Student: What surface does this 90-residue minibinder cover on its target, a DUF4440 domain-containing protein from Actinomycetes?

Target: MTGASAPPVVEYSPPTEEDLAAIRQIVADTESAYNTNDAELMTKHFARNATVVNAMGVTLSGVDAIVEATRQGLAGFLRDEHVRYDLLDVLFVRPDVALAYKGARATDAEGNLLDAEHVMKVLYVVVKEDGRWWTVARHHTLVR

Starting binder: MEVSEEVEELLERLEGLNYLEEPEEVAEVVEEIVEKADEQQQEYVEVAFERVKRKIEKLGLDPDETMEDFVELIRKVFEDIEAFAYVFME

The two are predicted to dock like this:
Amino acid sequence: MTGASAPPVVEYSPPTEEDLAAIRQIVADTESAYNTNDAELMTKHFARNATVVNAMGVTLSGVDAIVEATRQGLAGFLRDEHVRYDLLDVLFVRPDVALAYKGARATDAEGNLLDAEHVMKVLYVVVKEDGRWWTVARHHTLVR
Amino acid sequence: MEVSEEVEELLERLEGLNYLEEPEEVAEVVEEIVEKADEQQQEYVEVAFERVKRKIEKLGLDPDETMEDFVELIRKVFEDIEAFAYVFME
Repeated sequence: MTGASAPPVVEYSPPTEEDLAAIRQIVADTESAYNTNDAELMTKHFARNATVVNAMGVTLSGVDAIVEATRQGLAGFLRDEHVRYDLLDVLFVRPDVALAYKGARATDAEGNLLDAEHVMKVLYVVVKEDGRWWTVARHHTLVR
Repeated sequence: MEVSEEVEELLERLEGLNYLEEPEEVAEVVEEIVEKADEQQQEYVEVAFERVKRKIEKLGLDPDETMEDFVELIRKVFEDIEAFAYVFME
């Protein structure tokens, strides 16, 4: 009775260090892309049908919409903004599905922190297809 | 869809101001823009303005160029907020 109705722990060990490294690289690429205004690198890992929700609740659906918004932002208001990302946790809910949790802080152009705490917390939903990890969703929360 | 005549006049006024020389006047114009915004637009403008202040005050970026970027962002927010959805996706 009791064990059957209790919430499960849903957790998988990473299948390989290779999978964890790939997921770290997805987050590292988004940091590098932001800091170098590289829209192609920023969007390199999105699945074709990916979605992004920004911290104001606006949804972009599909990689083409995400690429266009990214290009415009990095060419405009964001071009002089820099970030430091921290991968806070990775939870494998299946061998080929993971949740990656990222915290973001602003920096100056030289990498010095402007924020003492993470001001943006982000969920990446990543899926492995044919040996490669893809971001299928990215959701942003502005920490106030 | 389109920026009202009132908002466009405020945006033109912002472009004519220098934040380092007239910070209170800039803030007043931004408040007037916020008063004409709906709830989502308002939040966008307010958060973006805090970043504008940091860019100028802490990062030493050029106030005229920073204001031009801000005005373009506000214009897009009033025209089609989804066009600049990438803002606040760090």

Tutor: It covers a mostly hydrophobic patch with a charged rim. Binder helices 3 and 4 surround target F77, beside target R79, D80 and E81, while the binder's tail runs along target N54 and A55 toward Y34 and H140. All structures and binding effects here are computed predictions, not laboratory measurements.

Student: Suppose the first trial puts A48S+F70H+F88H into the binder. Would it bind more poorly?

Tutor: Yes, it is predicted to. Binder S48 gains contact with target F77, but H70 nearly loses it. Binder H88 lacks the backbone hydrogen bond F88 makes with target A55, and binder M89 loses its bond to target H140. Polar histidines may suit these greasy spots poorly. The start remains the current lead.

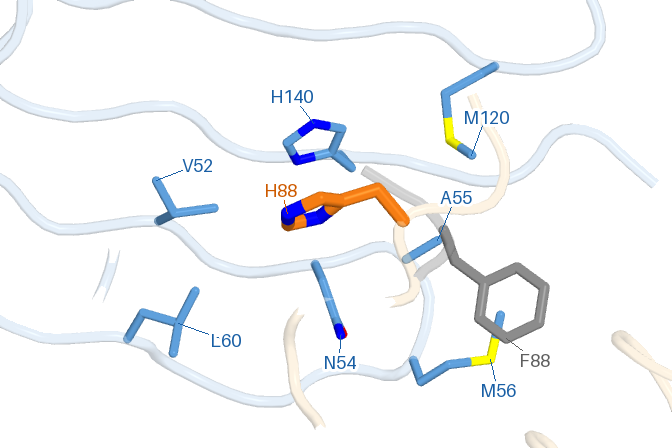
Binder F88H, with the old side chain gray and the new one orange, near target N54, A55, M56 and H140 in blue. Dashes in these pictures mark polar contacts in a single prediction; the text follows the consensus of the predictions, so the two can differ.

Student: Does E65R+Y86A+E90Y undermine what the current lead does well?

Tutor: No, in the predictions it builds on it. Binder R65 forms a salt bridge with target D80, where E65 has no lasting contact. Binder E90 sits near a like charge, target E81, whereas Y90 nestles against target Y34, M42 and L78 and hydrogen-bonds to target T70. Binder A86 largely gives up packing against target A69 and G73. Better charge matching and burial plausibly help, though no swap is isolated. All three carry forward.

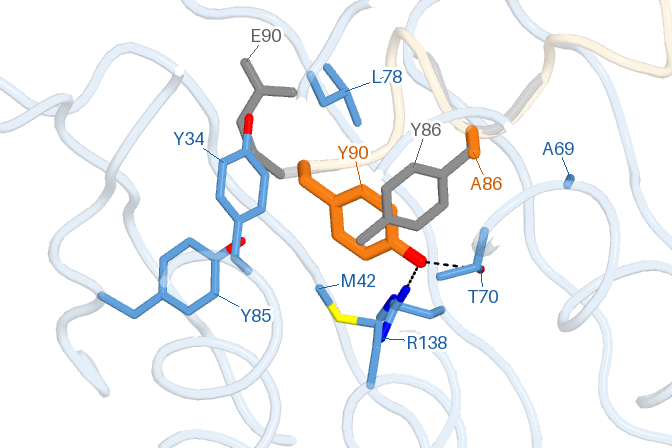
Binder E90Y+Y86A near target Y34, M42, A69, T70 and L78.

Student: Does L61D+F70L+A85D cost us anything in binding?

Tutor: Yes, much predicted binding is lost. Binder positions 61 and 70 let go of target D80 and F77 respectively, and 85 leaves target L60. One new carboxylate probably faces repulsion, the other an oily surface.

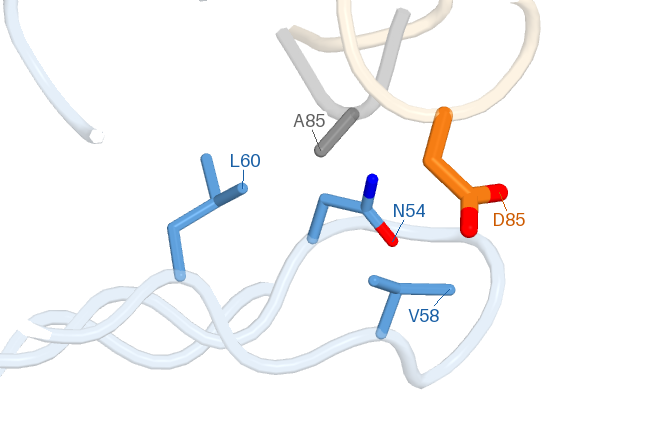
Binder A85D near target N54, V58 and L60.

Student: Assess whether Y44F+V52A+K55I damages binding.

Tutor: It does; modelled binding suffers severely. In the current lead, binder Y44 touches target M56, binder V52 and K55 touch target F77, and K55 pairs with target E81. The variant cannot be placed reliably, so which losses matter is unclear.

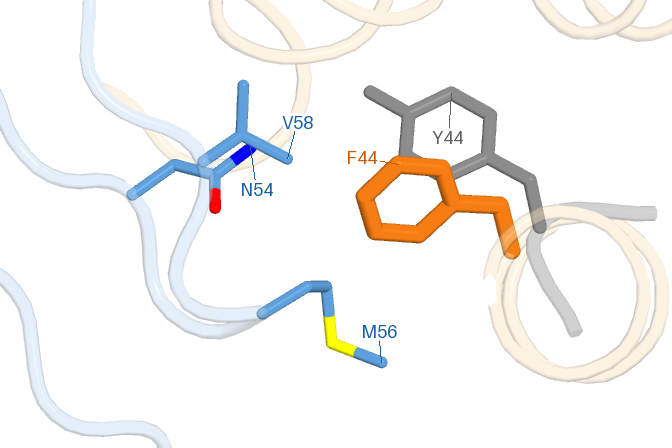
Binder Y44F near target N54, M56 and V58.

Student: Does E43M+R65Q+F70L reduce how well the binder holds on?

Tutor: No, the predicted hold is about the same. Binder M43 keeps touching target M56, Q65 loses the salt bridge to target D80, and L70 only grazes target F77. New hydrogen bonds from binder Q40 and Y44 may compensate. The swaps are not kept.

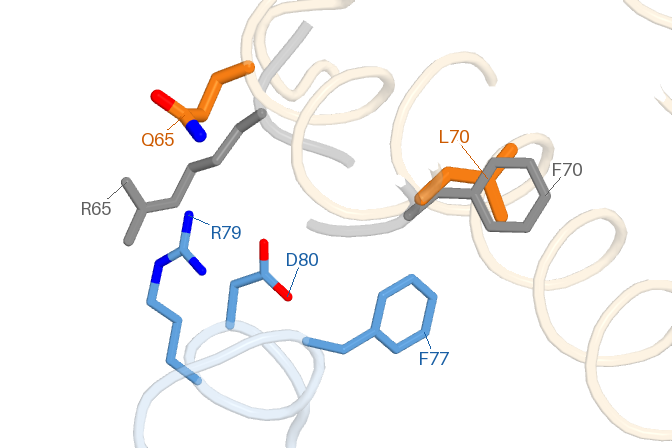
Binder R65Q+F70L near target F77, R79 and D80.

Student: Tell me if V87I compromises binding.

Tutor: Yes, computed binding is compromised. Binder V87 rests against target F77; I87 does not, and neighbouring F88 loses its backbone bond to target A55. The extra carbon seems to unsettle the tail.

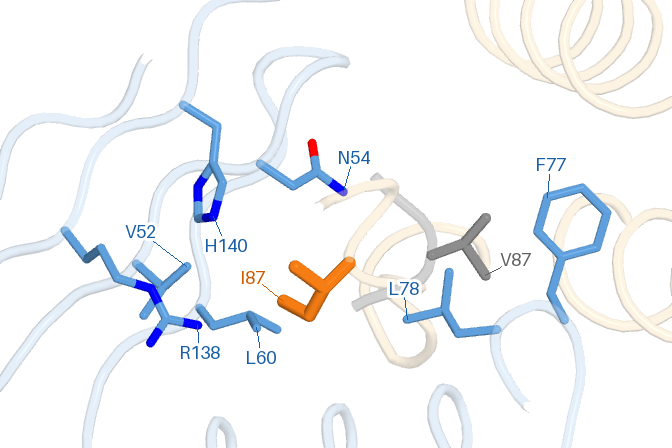
Binder V87I near target N54, F77 and L78.

Student: Suppose R54M were present. Would this be a poorer binder?

Tutor: Yes, a poorer one by prediction. Binder R54 forms a salt bridge with target D115, which neutral methionine cannot, and binder K58 loses its bridge there too. That suggests this charge pairing is useful.

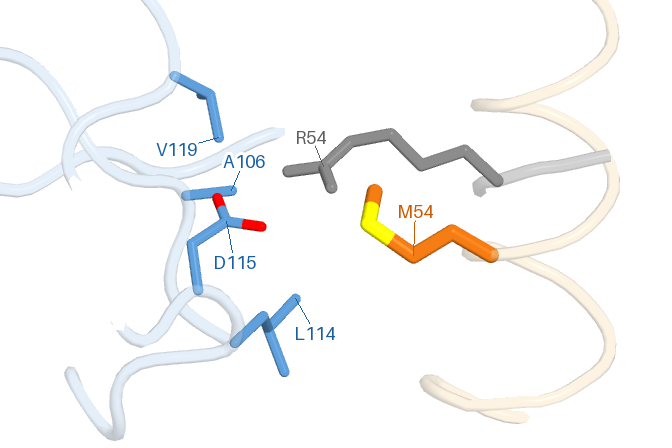
Binder R54M near target L114 and D115.

Student: Does F70I undermine the current lead?

Tutor: Yes, it undermines predicted binding. Binder F70 lies against target F77, which I70 hardly reaches, and binder V52 also loses that ring. Aromatic packing probably helps, although leucine here is tolerated alongside E43M+R65Q.

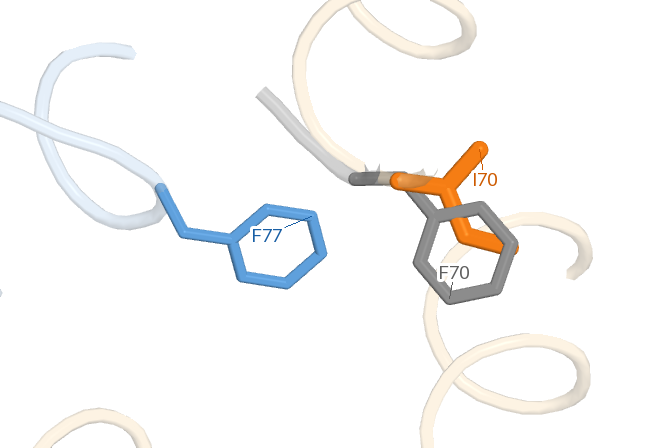
Binder F70I near target F77.

Student: Does D69R cost us any binding?

Tutor: Yes, the predicted loss is large. Binder D69 touches target G76 and F77 and pairs with target R79. Arginine would put two positive charges together, a likely cause, but the variant has no dependable bound structure to confirm it.

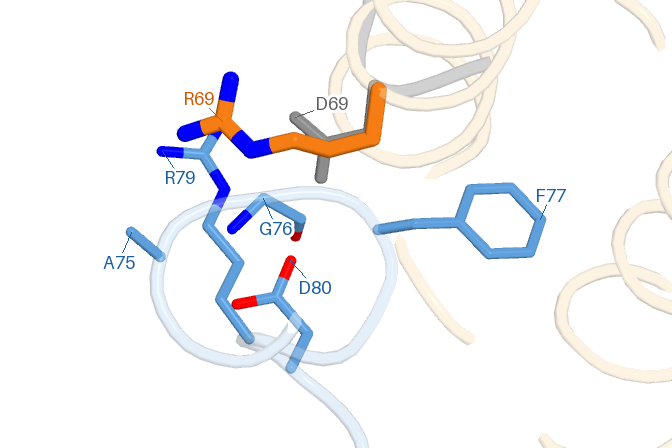
Binder D69R, laid onto the earlier design's pose, near target G76, F77, R79 and D80.

Student: Assess whether A83D+A86G+Y90R damages binding.

Tutor: It does; computed binding suffers greatly. Binder positions 83 and 86 make little contact before or after. Binder R90 pairs with target E81 but abandons tyrosine's place among target Y34, M42 and L78. The salt bridge may be poor payment for that packing, and glycine may also loosen the helix.

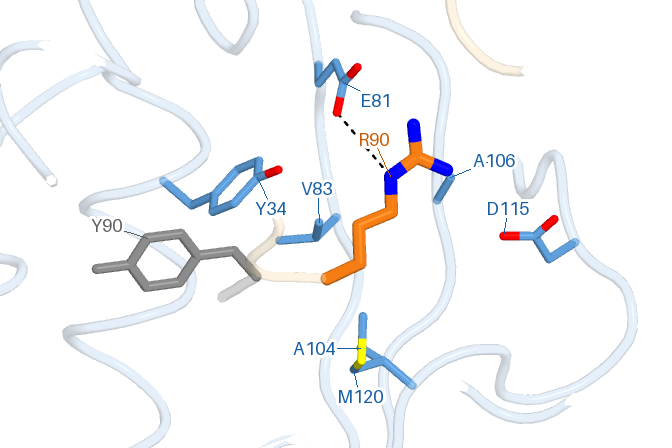
Binder Y90R near target Y34, E81, A106 and M120.

Student: Does L59F+D69L+A86M loosen the binder's hold?

Tutor: Yes, the expected hold is greatly reduced. Binder F59 keeps the same partners and M86 reaches target G73, but binder Y90 loses its bond to target T70. Binder L69 preserves the packing without the salt bridge to target R79, again hinting that the acid matters.

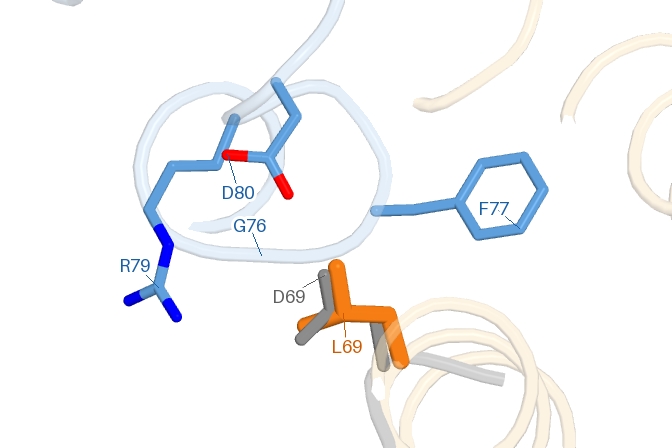
Binder D69L near target G76, F77 and R79.

Student: Tell me if L73R+F84L+F88M compromises binding.

Tutor: Yes, predicted binding is badly compromised. In the current lead, binder L73 meets target F77, F88 meets target A55, and F84 has no regular partner. A charge beside target F77 may be unwelcome, but the variant's placement is too uncertain to tell.

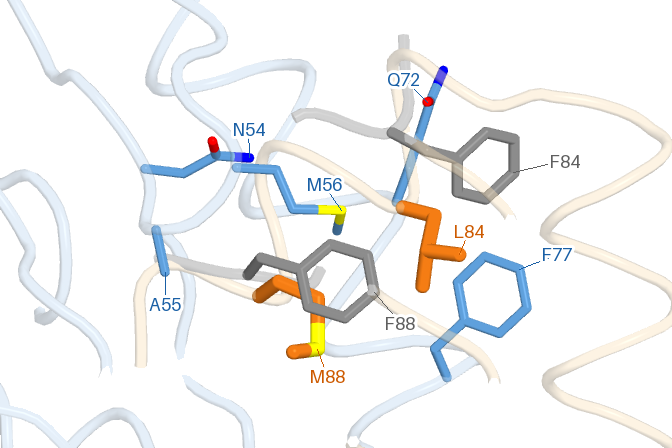
Binder F88M+F84L near target A55, M56, Q72 and F77.

Student: Suppose we have E68Q+F70W+Y90F. Would binding be poorer?

Tutor: Yes, far poorer in the predictions. Binder position 68 has little contact to lose, and W70 still meets target F77. Binder F90 retains only target Y34, losing the hydrogen bond to target T70. Tyrosine's hydroxyl may help seat the ring, though the other swaps could share the blame.

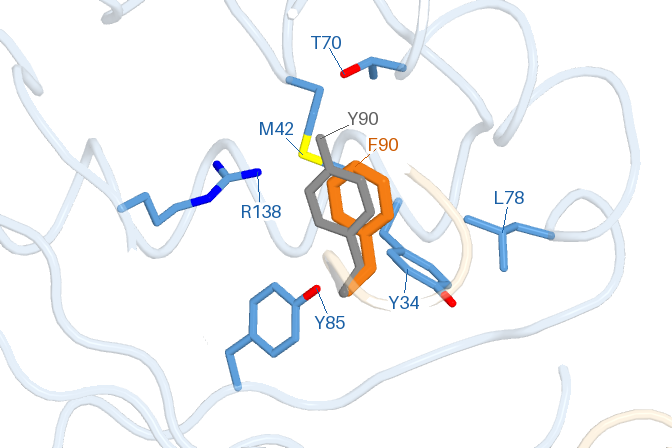
Binder Y90F near target Y34, M42, T70 and L78.

Student: Does R54K undermine what already works?

Tutor: Yes, it undermines modelled binding. Binder K54 keeps the salt bridge to target D115 and adds contact with target L114, so charge alone apparently is not enough. As with methionine, binder K58 loses target D115 and binder L59 loses target A106. Arginine may hold this edge in a better arrangement.

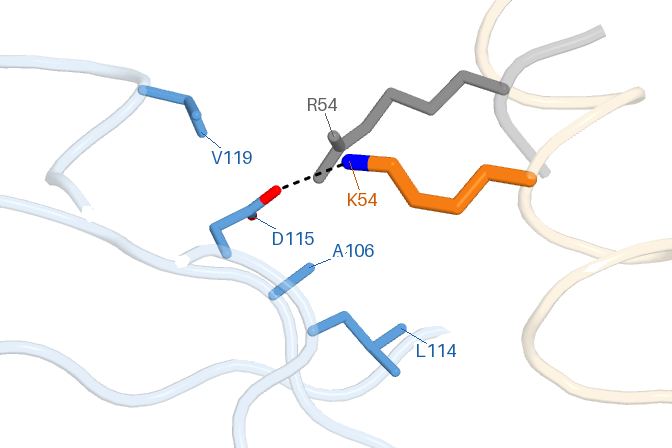
Binder R54K near target A106, L114 and D115.

Student: Does E43V+A85I+M89R cost us anything?

Tutor: Yes, a great deal of predicted binding. Binder V43 loses target M56, and I85 loses target V58 and L60. Binder R89 leaves methionine's site by target V52 and H140, landing near positive target R138 and taking over binder Y90's contacts with target Y34 and M42. The tail appears to slip out of register.

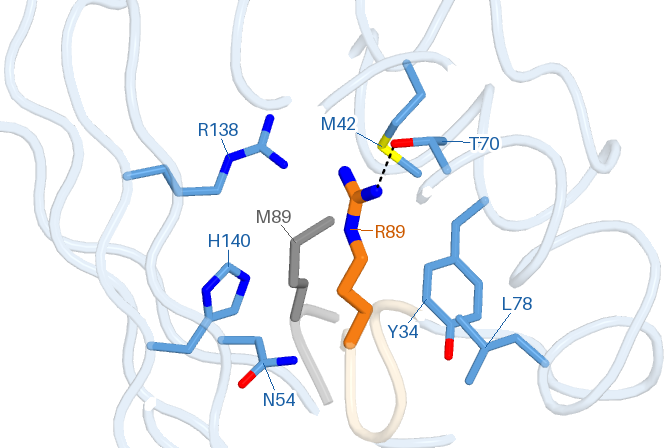
Binder M89R near target Y34, M42, R138 and H140.

Student: Assess whether R51H damages binding.

Tutor: It doesn't; predicted binding improves. Binder R51 has a hydrogen bond to target Y34 and a salt bridge to target E81. H51 trades these for packing and a hydrogen bond with that glutamate, while staying against target F77. The compact ring may simply fit better. This swap joins the current lead.

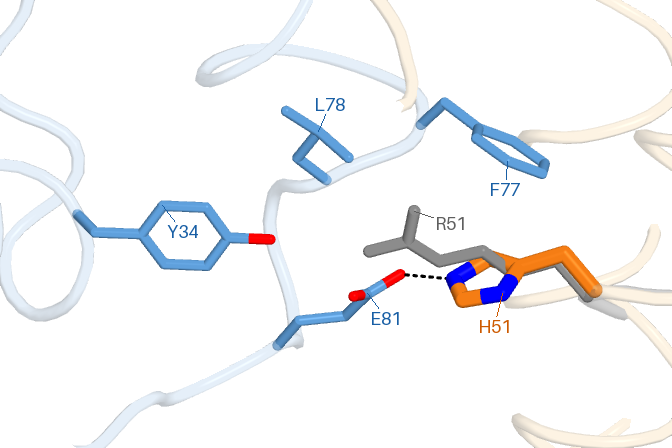
Binder R51H near target Y34, F77 and E81.

Student: Does K36L+V47Y+E68K reduce the hold on the target?

Tutor: Yes, the computed hold drops sharply. Binder position 36 stays out of contact, while Y47 meets target L142 instead of M56. In the current lead, binder E68 pairs with target R79, and lysine loses that. Both bulk and charge reversal could contribute.

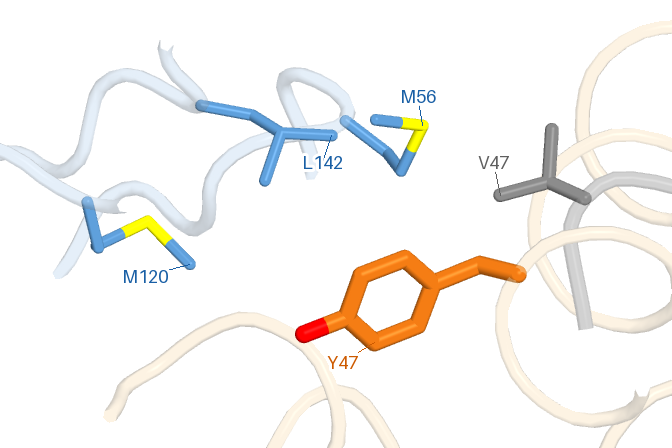
Binder V47Y near target M56, M120 and L142.

Student: Tell me if A48G+V87F+F88P compromises binding.

Tutor: Yes, expected binding is compromised, and the binder shifts. Its position 48 remains marginal, and F87 adds contacts with target M56 and L78. Binder P88 loses the packing and backbone bond to target A55, perhaps because proline restricts the backbone and has no amide hydrogen.

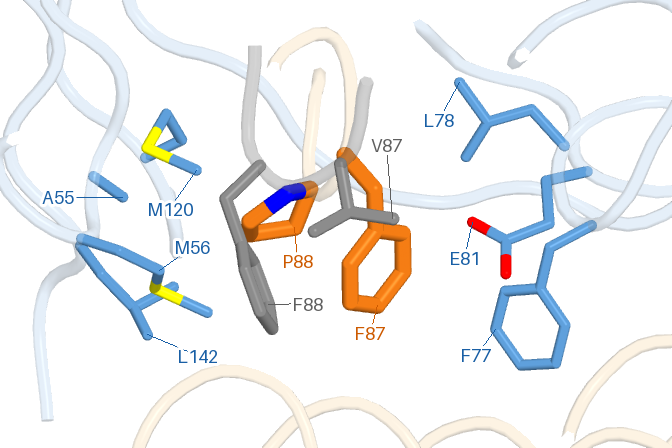
Binder F88P+V87F near target A55, M56, F77 and L78.

Student: Suppose E43A+E68K+M89S were present. Would the binder be poorer?

Tutor: Yes, it is predicted to be. Binder A43 only brushes target M56, and K68 again loses target R79. Binder S89 keeps the backbone bonds to target R138 and H140 but sheds most of methionine's packing, suggesting that side-chain bulk matters too.

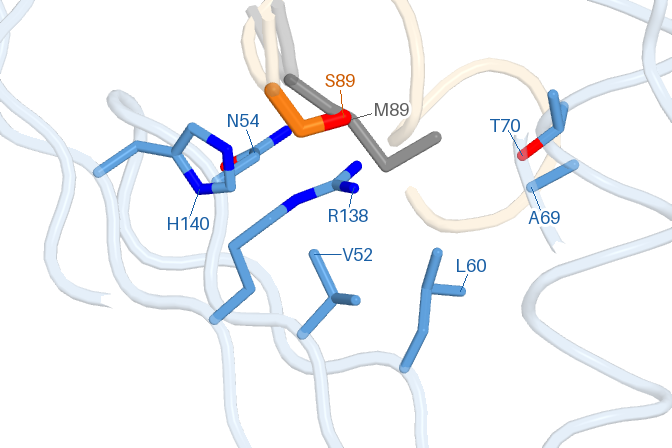
Binder M89S near target V52, L60, R138 and H140.

Student: Which design comes out best overall?

Tutor: The one carrying R51H+E65R+Y86A+E90Y. It is predicted to bind far better than the start, with a confidently modelled interface.

Final binder: MEVSEEVEELLERLEGLNYLEEPEEVAEVVEEIVEKADEQQQEYVEVAFEHVKRKIEKLGLDPDRTMEDFVELIRKVFEDIEAFAAVFMY

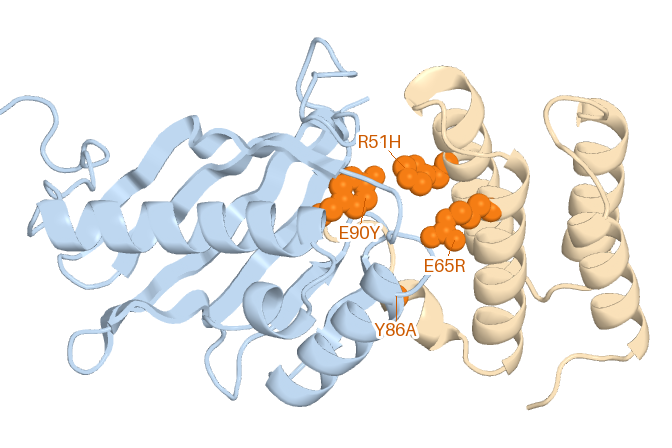
The final complex, with the target pale blue, the binder pale orange and side chains that differ from the start as orange spheres.

Student: What does this target want from a binder?

Tutor: The predictions favor enclosing target F77 with binder H51, V52, K55, F70, L73 and V87. Fit seems to count: histidine beats arginine at 51, and isoleucine falls short at both 70 and 87.

Around the rim, they favor complementary charges: binder D69 and probably E68 facing target R79, K55 facing target E81, and arginine in particular at 54 facing target D115. Binder R65 pairs with target D80 but looks less essential.

In the tail, they favor binder F88, M89 and Y90, large uncharged residues that fill hydrophobic space while the backbone bonds to target A55, R138 and H140, though that evidence comes from combined swaps. They argue against reversing the rim's charges, putting charges into oily sites, and disturbing the tail's backbone hydrogen bonds.